# Side-chain swaps in a minibinder for a dirigent protein

The target is a dirigent protein from Andropogoneae.

Target sequence: MAMNPPSSIVASMAAPVPAKFTKFTFRTLYIRRTDPGSKEMSQAGRPSDQLGRRNISDCPIYDGRGSNASLVGRIQGITVQIGNAHQLVTIVFETQRLKGSTLLTNGMVTAGSDEWAIYGGTGVFAMATGIIKRKNLADRTGGNTDELSMEVFCPVFG

Starting minibinder: GKSFDDAMILAEIYMLALFEGRDADDAIEEFLEEDFEDEEDFEEVIEEVRRAANALQSGEPDEVTITFGNMRLTVELQYDDDGDLEMIDFSID

Here is the predicted structure of the unmutated complex.
């Protein structure tokens, strides 16, 4: 959302401007794309250039890589080849405290590392903006995991 | 997970204390719920949070780190040029 004050509306009413923020930095979360609980469907694109090739996914996000890691939520959405691979996904939190809260994210998926925009959220993350940094961890036999770090800015109005 | 949720509860306690001016003890009491099975394990953390929230409300220190299980919550306060609290930064590792 555009920042205030909007100079063109001085005479009518001051729009609410966030004076304060809560920032959440989640240093390491892990998308387990080949976990037994992962659900994926792929559809072919146009043969000549792969336009429209898409992957629809519903994958778990854990707070660690080991067997003691706990489920935090899921990343759900679509990646589609439109010149670049575009990802349109929602992170849905599923822990007891955060259940129902979401982050809305977009970005591109490349080999290695990417940045995805957080352009909204719901629940605890209402009106959030921010960024996710993604790093694909090198696949060893049978696994595909993305490491995420996130900076989430949640405005506080008052 | 449990540790992730605990970090988020602590973050809410800090937000109530620092942005809304709630007494830290009252904020802590509001978030003690029956679904916290490990209250005894959490009790040392809660005392640490109480101490830190009270200290942060007084303006000293402007950063604390609380460790629980294998997880850390770092709370950092950022002030604007007028000295007013502008942002609470919660880092969860």
């Amino acid at each position: 959302m555009a920042m205030n004050p909007p100079s063109s509306i001085v005479a009518s009413m001051a729009a609410p401007v966030p004076a304060k923020f809560t920032k959440f930095t989640f240093r390491t979360l892990y998308i387990r794309r080949t976990d037994p609980g992962s659900k994926e469907m792929s559809q072919a694109g146009r043969p000549s250039d792969q336009l429209g090739r898409r992957n629809i996914s519903d994958c778990p996000i854990y707070d660690g890589r080991g067997s003691n890691a706990s489920l935090v939520g899921r990343i759900q959405g679509i990646t589609v080849q439109i010149g670049n691979a575009h990802q349109l996904v929602t992170i849905v939190f599923e822990t007891q405290r955060l259940k129902g809260s979401t982050l809305l994210t977009n970005g591109m998926v490349t080999a290695g590392s990417d940045e995805w925009a957080i352009y909204g959220g719901t629940g605890v993350f209402a009106m959030a903006t921010g960024i996710i940094k993604r790093k694909n961890l090198a696949d060893r036999t049978g696994g595909n995991t993305d490491e995420l770090s996130m900076e989430v800015f949640c405005p506080v109005f008052g | 997970g449990k540790s992730f949720d605990d970090a988020m509860i602590l973050a809410e306690i800090y937000m109530l204390a620092l942005f809304e001016g709630r007494d830290a003890d009252d904020a802590i009491e509001e978030f003690l719920e029956e679904d916290f099975e490990d209250e005894e394990d959490f009790e040392e953390v809660i005392e640490e949070v109480r101490r830190a929230a009270n200290a942060l409300q007084s303006g000293e220190p402007d950063e604390v780190t609380i460790t629980f299980g294998n997880m850390r919550l770092t709370v950092e306060l950022q002030y604007d040029d007028d000295g007013d609290l502008e942002m609470i930064d919660f880092s969860i590792d």

Every structure and outcome here is computed rather than measured, with each effect judged from how a predicted interface rates.

## Trial 1: D89→W + I92→Q + D93→E

These swaps sit on the binder's third strand. D89 and D93 form salt bridges with target K23 and R27, while I92 rests against target F26.

Predicted affinity falls sharply. E93 keeps its bridge, but W89 trades its own for a hydrogen bond to target T25. Q92 loses target F26 and a backbone hydrogen bond to R27. Together, these changes probably loosen the strand.

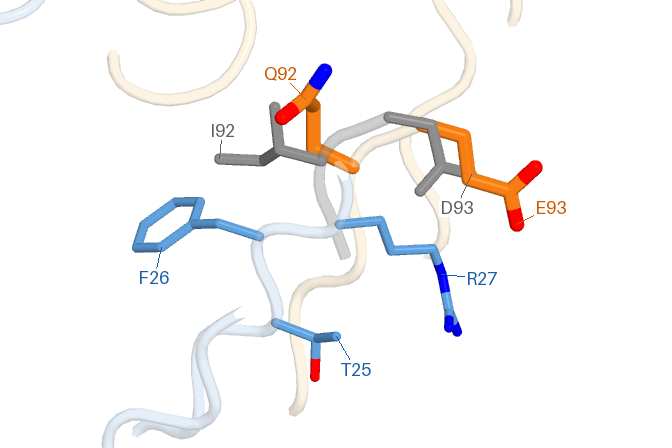
I92→Q and D93→E beside target T25, F26 and R27, with old side chains gray, new ones orange and target residues blue. These views use one predicted model apiece and draw its polar contacts as dashes; the discussion ignores those that don't recur across predictions.

## Trial 2: F4→W + D35→T + D89→E

F4, on the binder's first helix, nestles against target F26, V72 and L98. Binder D35 has no lasting target contact, and D89 pairs with target K23.

The result is a predicted loss. E89 preserves the salt bridge, and W4 additionally reaches target L29 and T95. The contacts don't explain the drop, though tryptophan may fit awkwardly.

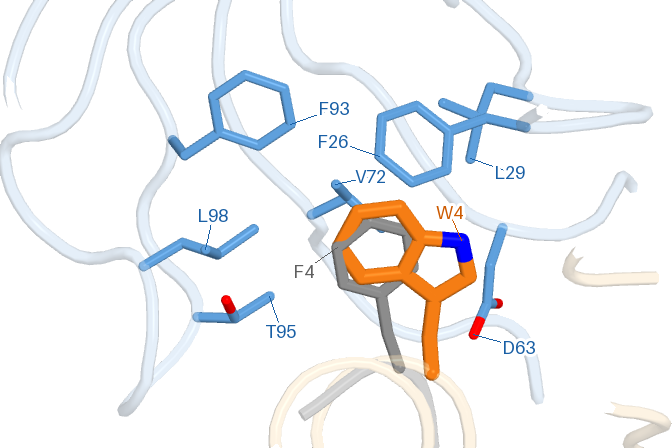
F4→W among target F26, L29, V72, T95 and L98.

## Trial 3: G1→S + F19→W + M87→L

The binder's G1 makes a backbone hydrogen bond with target L71. F19 touches target K20, F21 and V156, and M87 lies against target F21, K23 and F153.

The predicted loss is large, and no reliable pose emerges. Branched leucine may fit poorly where flexible methionine sat, but the swaps can't be separated here.

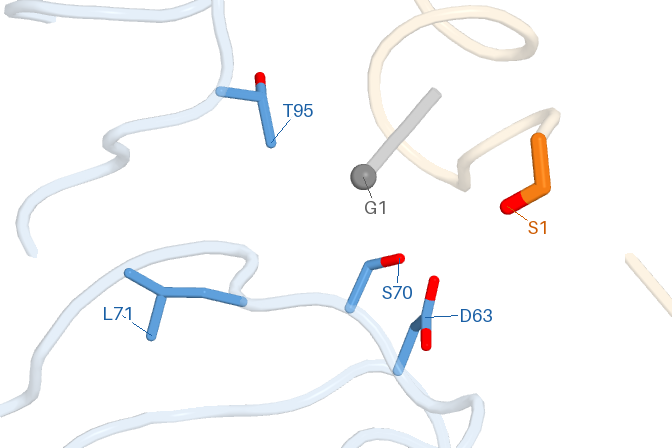
G1→S overlaid on the starting pose, near target D63, S70, L71 and T95.

## Trial 4: G1→A + D5→F + I88→Y

Binder D5 hydrogen-bonds to target T95 and the backbone of Q96 and R97. G1 bonds to target L71, and I88 pairs its backbone with target F21 and K23.

Predicted affinity drops steeply. Y88 keeps the pairing and A1 loses its contact. The binder shifts, with F5 taking over target F26, V72 and L98 from F4. A second ring seems to compete for this hydrophobic patch while sacrificing D5's hydrogen bonds.

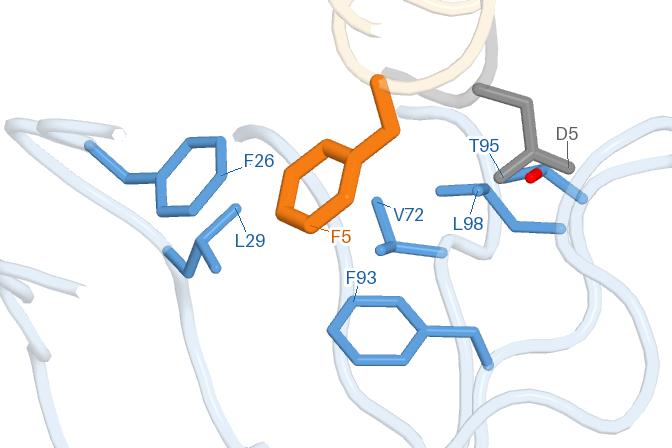
D5→F near target F26, L29, V72, F93 and L98, with the old binder overlaid on the new pose.

## Trial 5: F19→M + F31→M + F90→N

Three binder rings are replaced. F19 meets target K20, F21 and V156, F31 leans on target R97, and F90 covers target T22 and F24.

A large predicted loss follows, with no dependable placement for the binder. Removing so much aromatic surface at once is a plausible cause.

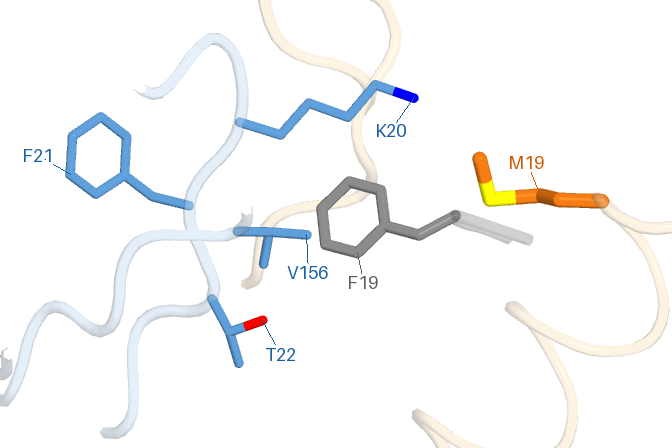
F19→M overlaid on the starting pose, beside target K20, F21, T22 and V156.

## Trial 6: D5→E + S91→D + I92→S

Binder D5 holds the target's T95–R97 stretch. S91 only grazes target T25 and R27, while I92 bonds to their backbones and touches F26.

Predicted affinity falls. D91 gains a salt bridge with target R27, but S92 gives up F26. The pose shifts, pulling binder F4 off its patch and putting E5 near the like-charged target D63. That rearrangement probably outweighs the new bridge.

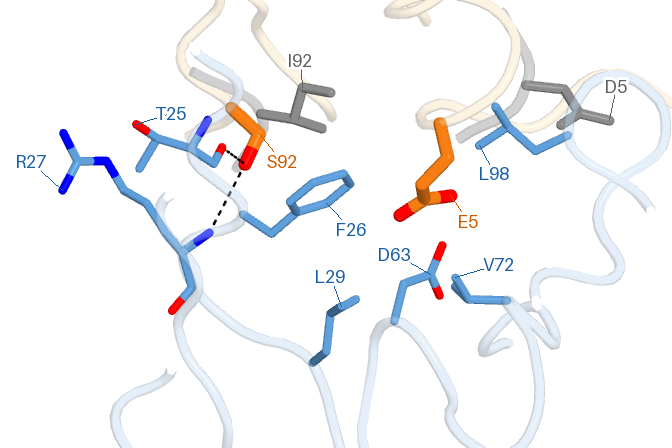
D5→E and I92→S with target T25, F26, R27, D63 and V72.

## Trial 7: G1→S + E37→D + I88→L

Binder G1 and I88 bond through their backbones, to target L71 and to F21 and K23 respectively. E37 sits in a loop without a regular target partner.

Predicted affinity rises, and all three swaps enter the baseline, the design that further edits build on. L88 keeps the strand pairing, S1 merely brushes the target, and D37 stays clear. Nothing in these contacts accounts for the gain.

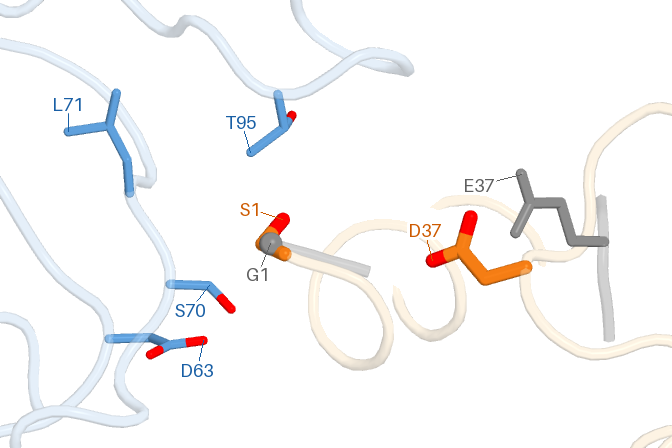
G1→S and E37→D, shown with target D63, S70, L71 and T95.

## Trial 8: S1→A + L88→M + F90→R

Binder S1 skims the target, L88 pairs with target F21 and K23, and F90 lies over target T22 and F24.

This brings a large predicted loss and no trustworthy pose. Arginine is a likely contributor, since it puts a positive charge on a hydrophobic contact near target K23.

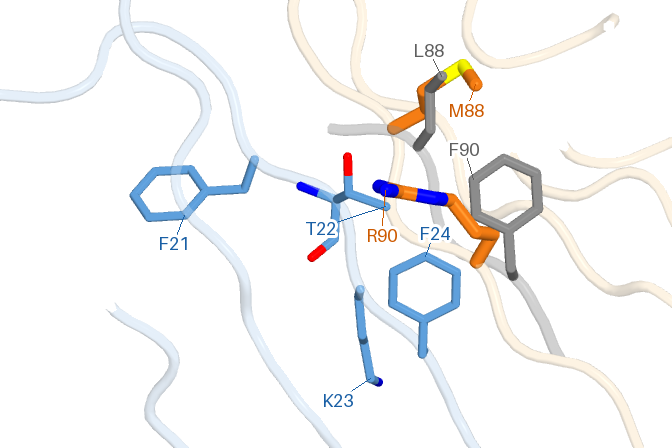
F90→R and L88→M overlaid on the baseline pose, along target F21, T22, K23 and F24.

## Trial 9: D5→E + F19→W + M71→F

Binder D5 hydrogen-bonds along target T95–R97, and F19 touches target K20, F21 and V156. M71, on the binder's second strand, has no settled target contact.

The trio gives a predicted gain and becomes the baseline. E5 keeps the bonds to the target's Q96 and R97 backbone. W19 leaves target F21 but hydrogen-bonds to T22, which phenylalanine's ring cannot do. F71 meets target D63, and binder F4 adds target L29 and D63.

Both ends of the first helix may now be better seated, though no swap earns individual credit. With S1 and W19 both accommodated, M87→L becomes the main suspect in trial 3.

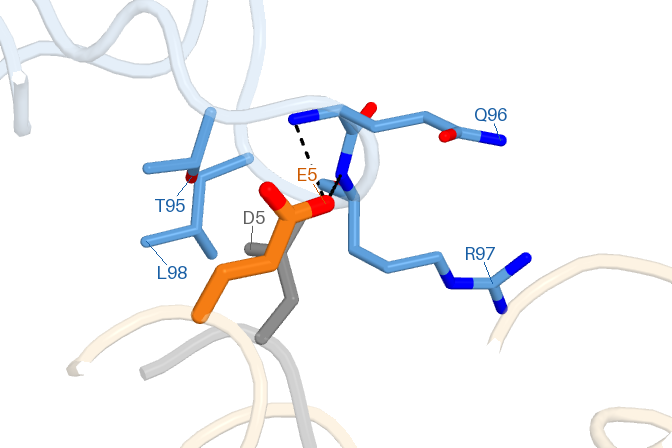
D5→E beside target T95, Q96, R97 and L98.

## Trial 10: F4→R + L88→F + F90→N

Binder F4 now contacts target F26, L29, D63, V72, F93 and L98. L88 pairs with the target's strand, and F90 covers target T22 and F24.

Predicted affinity plunges, and the pose becomes uncertain. Charged and polar groups replace rings at two largely hydrophobic sites, which likely undermines both.

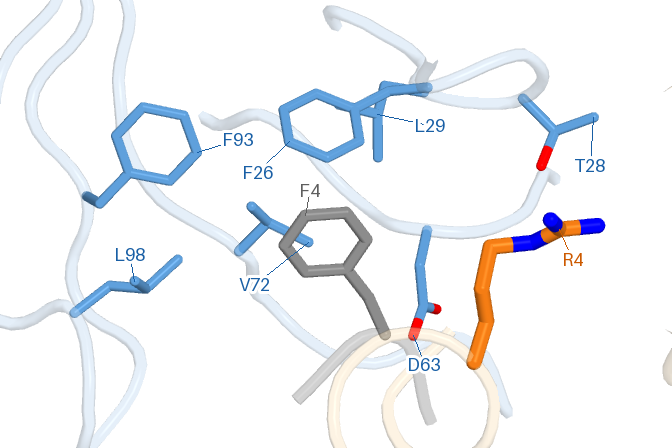
F4→R overlaid on the baseline pose, among target F26, L29, D63, V72, F93 and L98.

## Trial 11: E5→Q + E86→D + F90→N

Binder E5 bonds to the backbone of target Q96 and R97, and E86 pairs with target F21. F90 rests on target T22 and F24.

The outcome is a predicted loss. The strand pairing survives, but Q5 drops the bond to target R97, and N90 keeps target F24 while losing T22. Less charge and less hydrophobic cover may both matter. Because a pose persists, N90 alone probably doesn't explain trials 5 and 10.

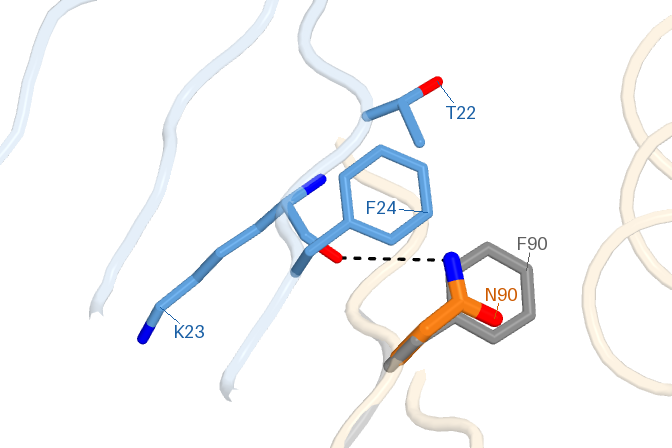
F90→N next to target T22, K23 and F24.

## Trial 12: F4→Y + E86→Q + L88→N

Binder F4 occupies the patch around target F26 and V72. E86 and L88 make backbone bonds to the target's F21–K23 segment.

Predicted affinity falls heavily, leaving no credible pose. Tyrosine's hydroxyl may be unwelcome in the patch, and asparagine, a poor strand former, could weaken the pairing.

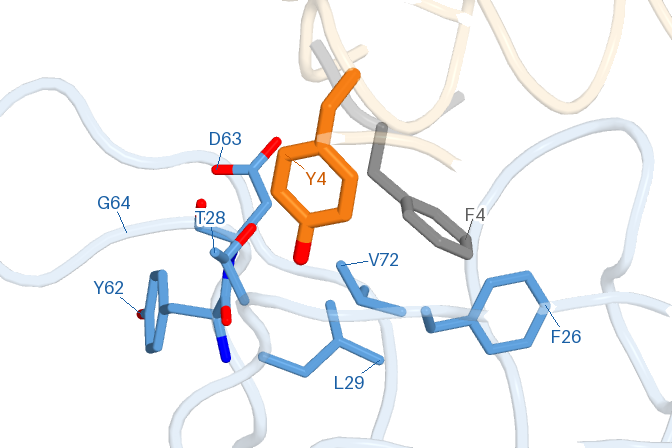
F4→Y overlaid on the baseline pose, near target F26, L29, Y62, D63 and V72.

## Trial 13: F4→L + W19→M + E86→D

Binder F4 fills the hydrophobic patch, W19 touches target K20 and V156 and bonds to T22, and E86 pairs with target F21.

The predicted loss is large. L4 retains target F26 and V72 but no longer reaches L29, F93 or L98. M19 touches target P18 and V156, with no bond to T22. D86 adds a backbone bond to target K20, while binder S91 loses its bond to target R27. The smaller residues at 4 and 19 probably leave their sites underfilled.

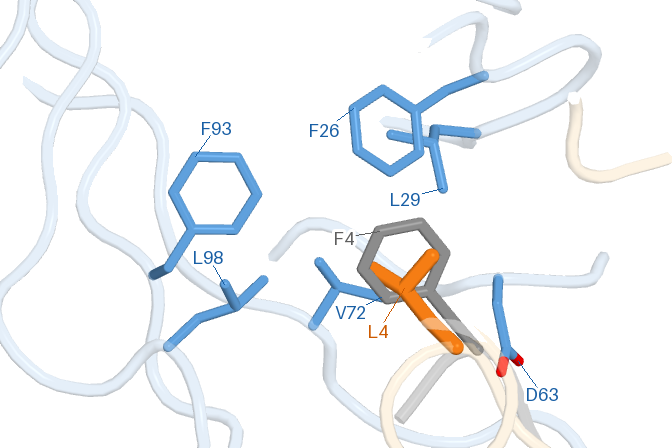
F4→L among target F26, L29, D63, V72, F93 and L98.

## Trial 14: F4→N + E86→I + F90→P

Binder F4 sits in its patch, while E86 and F90 pair with the target's strand, F90 through K23 and T25.

A steep predicted loss results, with no convincing pose. Proline lacks the backbone NH needed for that pairing, and asparagine offers little hydrophobic surface, so either could be responsible.

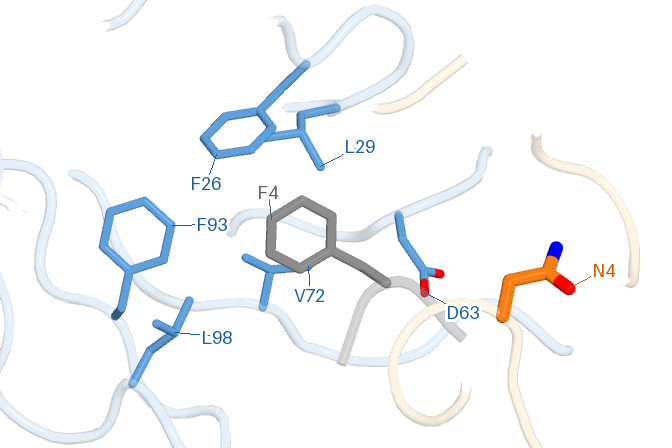
F4→N overlaid on the baseline pose, by target F26, L29, V72, F93 and L98.

## Trial 15: E5→D + F90→L + I92→L

Binder E5 bonds to the backbone of target Q96 and R97. F90 touches target T22 and F24, and I92 touches target F26.

Predicted affinity holds about level, and the baseline stays. D5 regains the hydrogen bond to target T95. Both leucines keep their backbone pairing and L90 still covers target F24, although packing against T22 and F26 is lost, as is binder S91's bond to target R27. These two positions seem to tolerate another hydrophobic side chain.

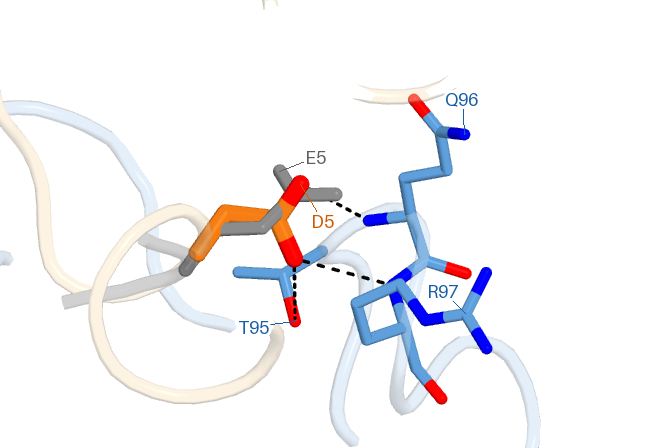
E5→D beside target T95, Q96 and R97.

## What this target wants from a binder

The best design overall comes from trial 9 and carries G1→S + D5→E + F19→W + E37→D + M71→F + I88→L.

Final sequence: SKSFEDAMILAEIYMLALWEGRDADDAIEEFLEEDFDDEEDFEEVIEEVRRAANALQSGEPDEVTITFGNFRLTVELQYDDDGDLEMLDFSID

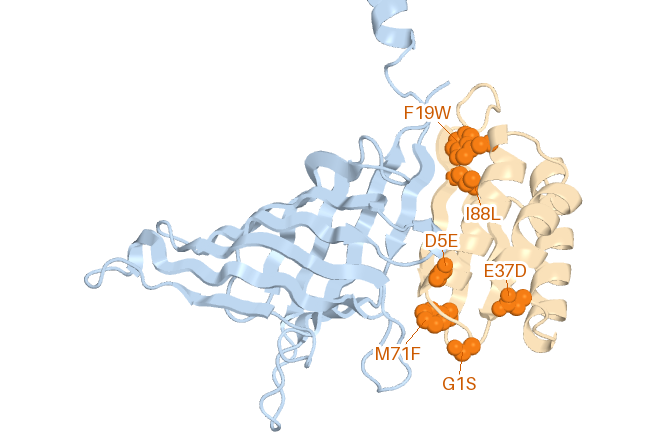
The final complex, with the target pale blue, the binder pale orange and side chains changed from the start as orange spheres.

The predictions favor a binder strand, residues 86–92, whose backbone pairs with target F21–R27. Along it, they favor methionine at 87, leucine at 88, hydrophobic residues at 90 and 92, and acids at 89 and 93 facing target K23 and R27.

On the first helix, they favor phenylalanine at 4, as every variant replacing it fares worse. Position 5 suits either acid, and 19 a large aromatic. Binder M8 covers target F24, F26 and L98, while E12 and D35 form salt bridges with target R97.

Since the swaps came in groups, these preferences are inferences. The predictions argue against a competing ring at 5, a smaller residue at 19, polar or charged side chains at 4, 90 and 92, and proline in the pairing strand.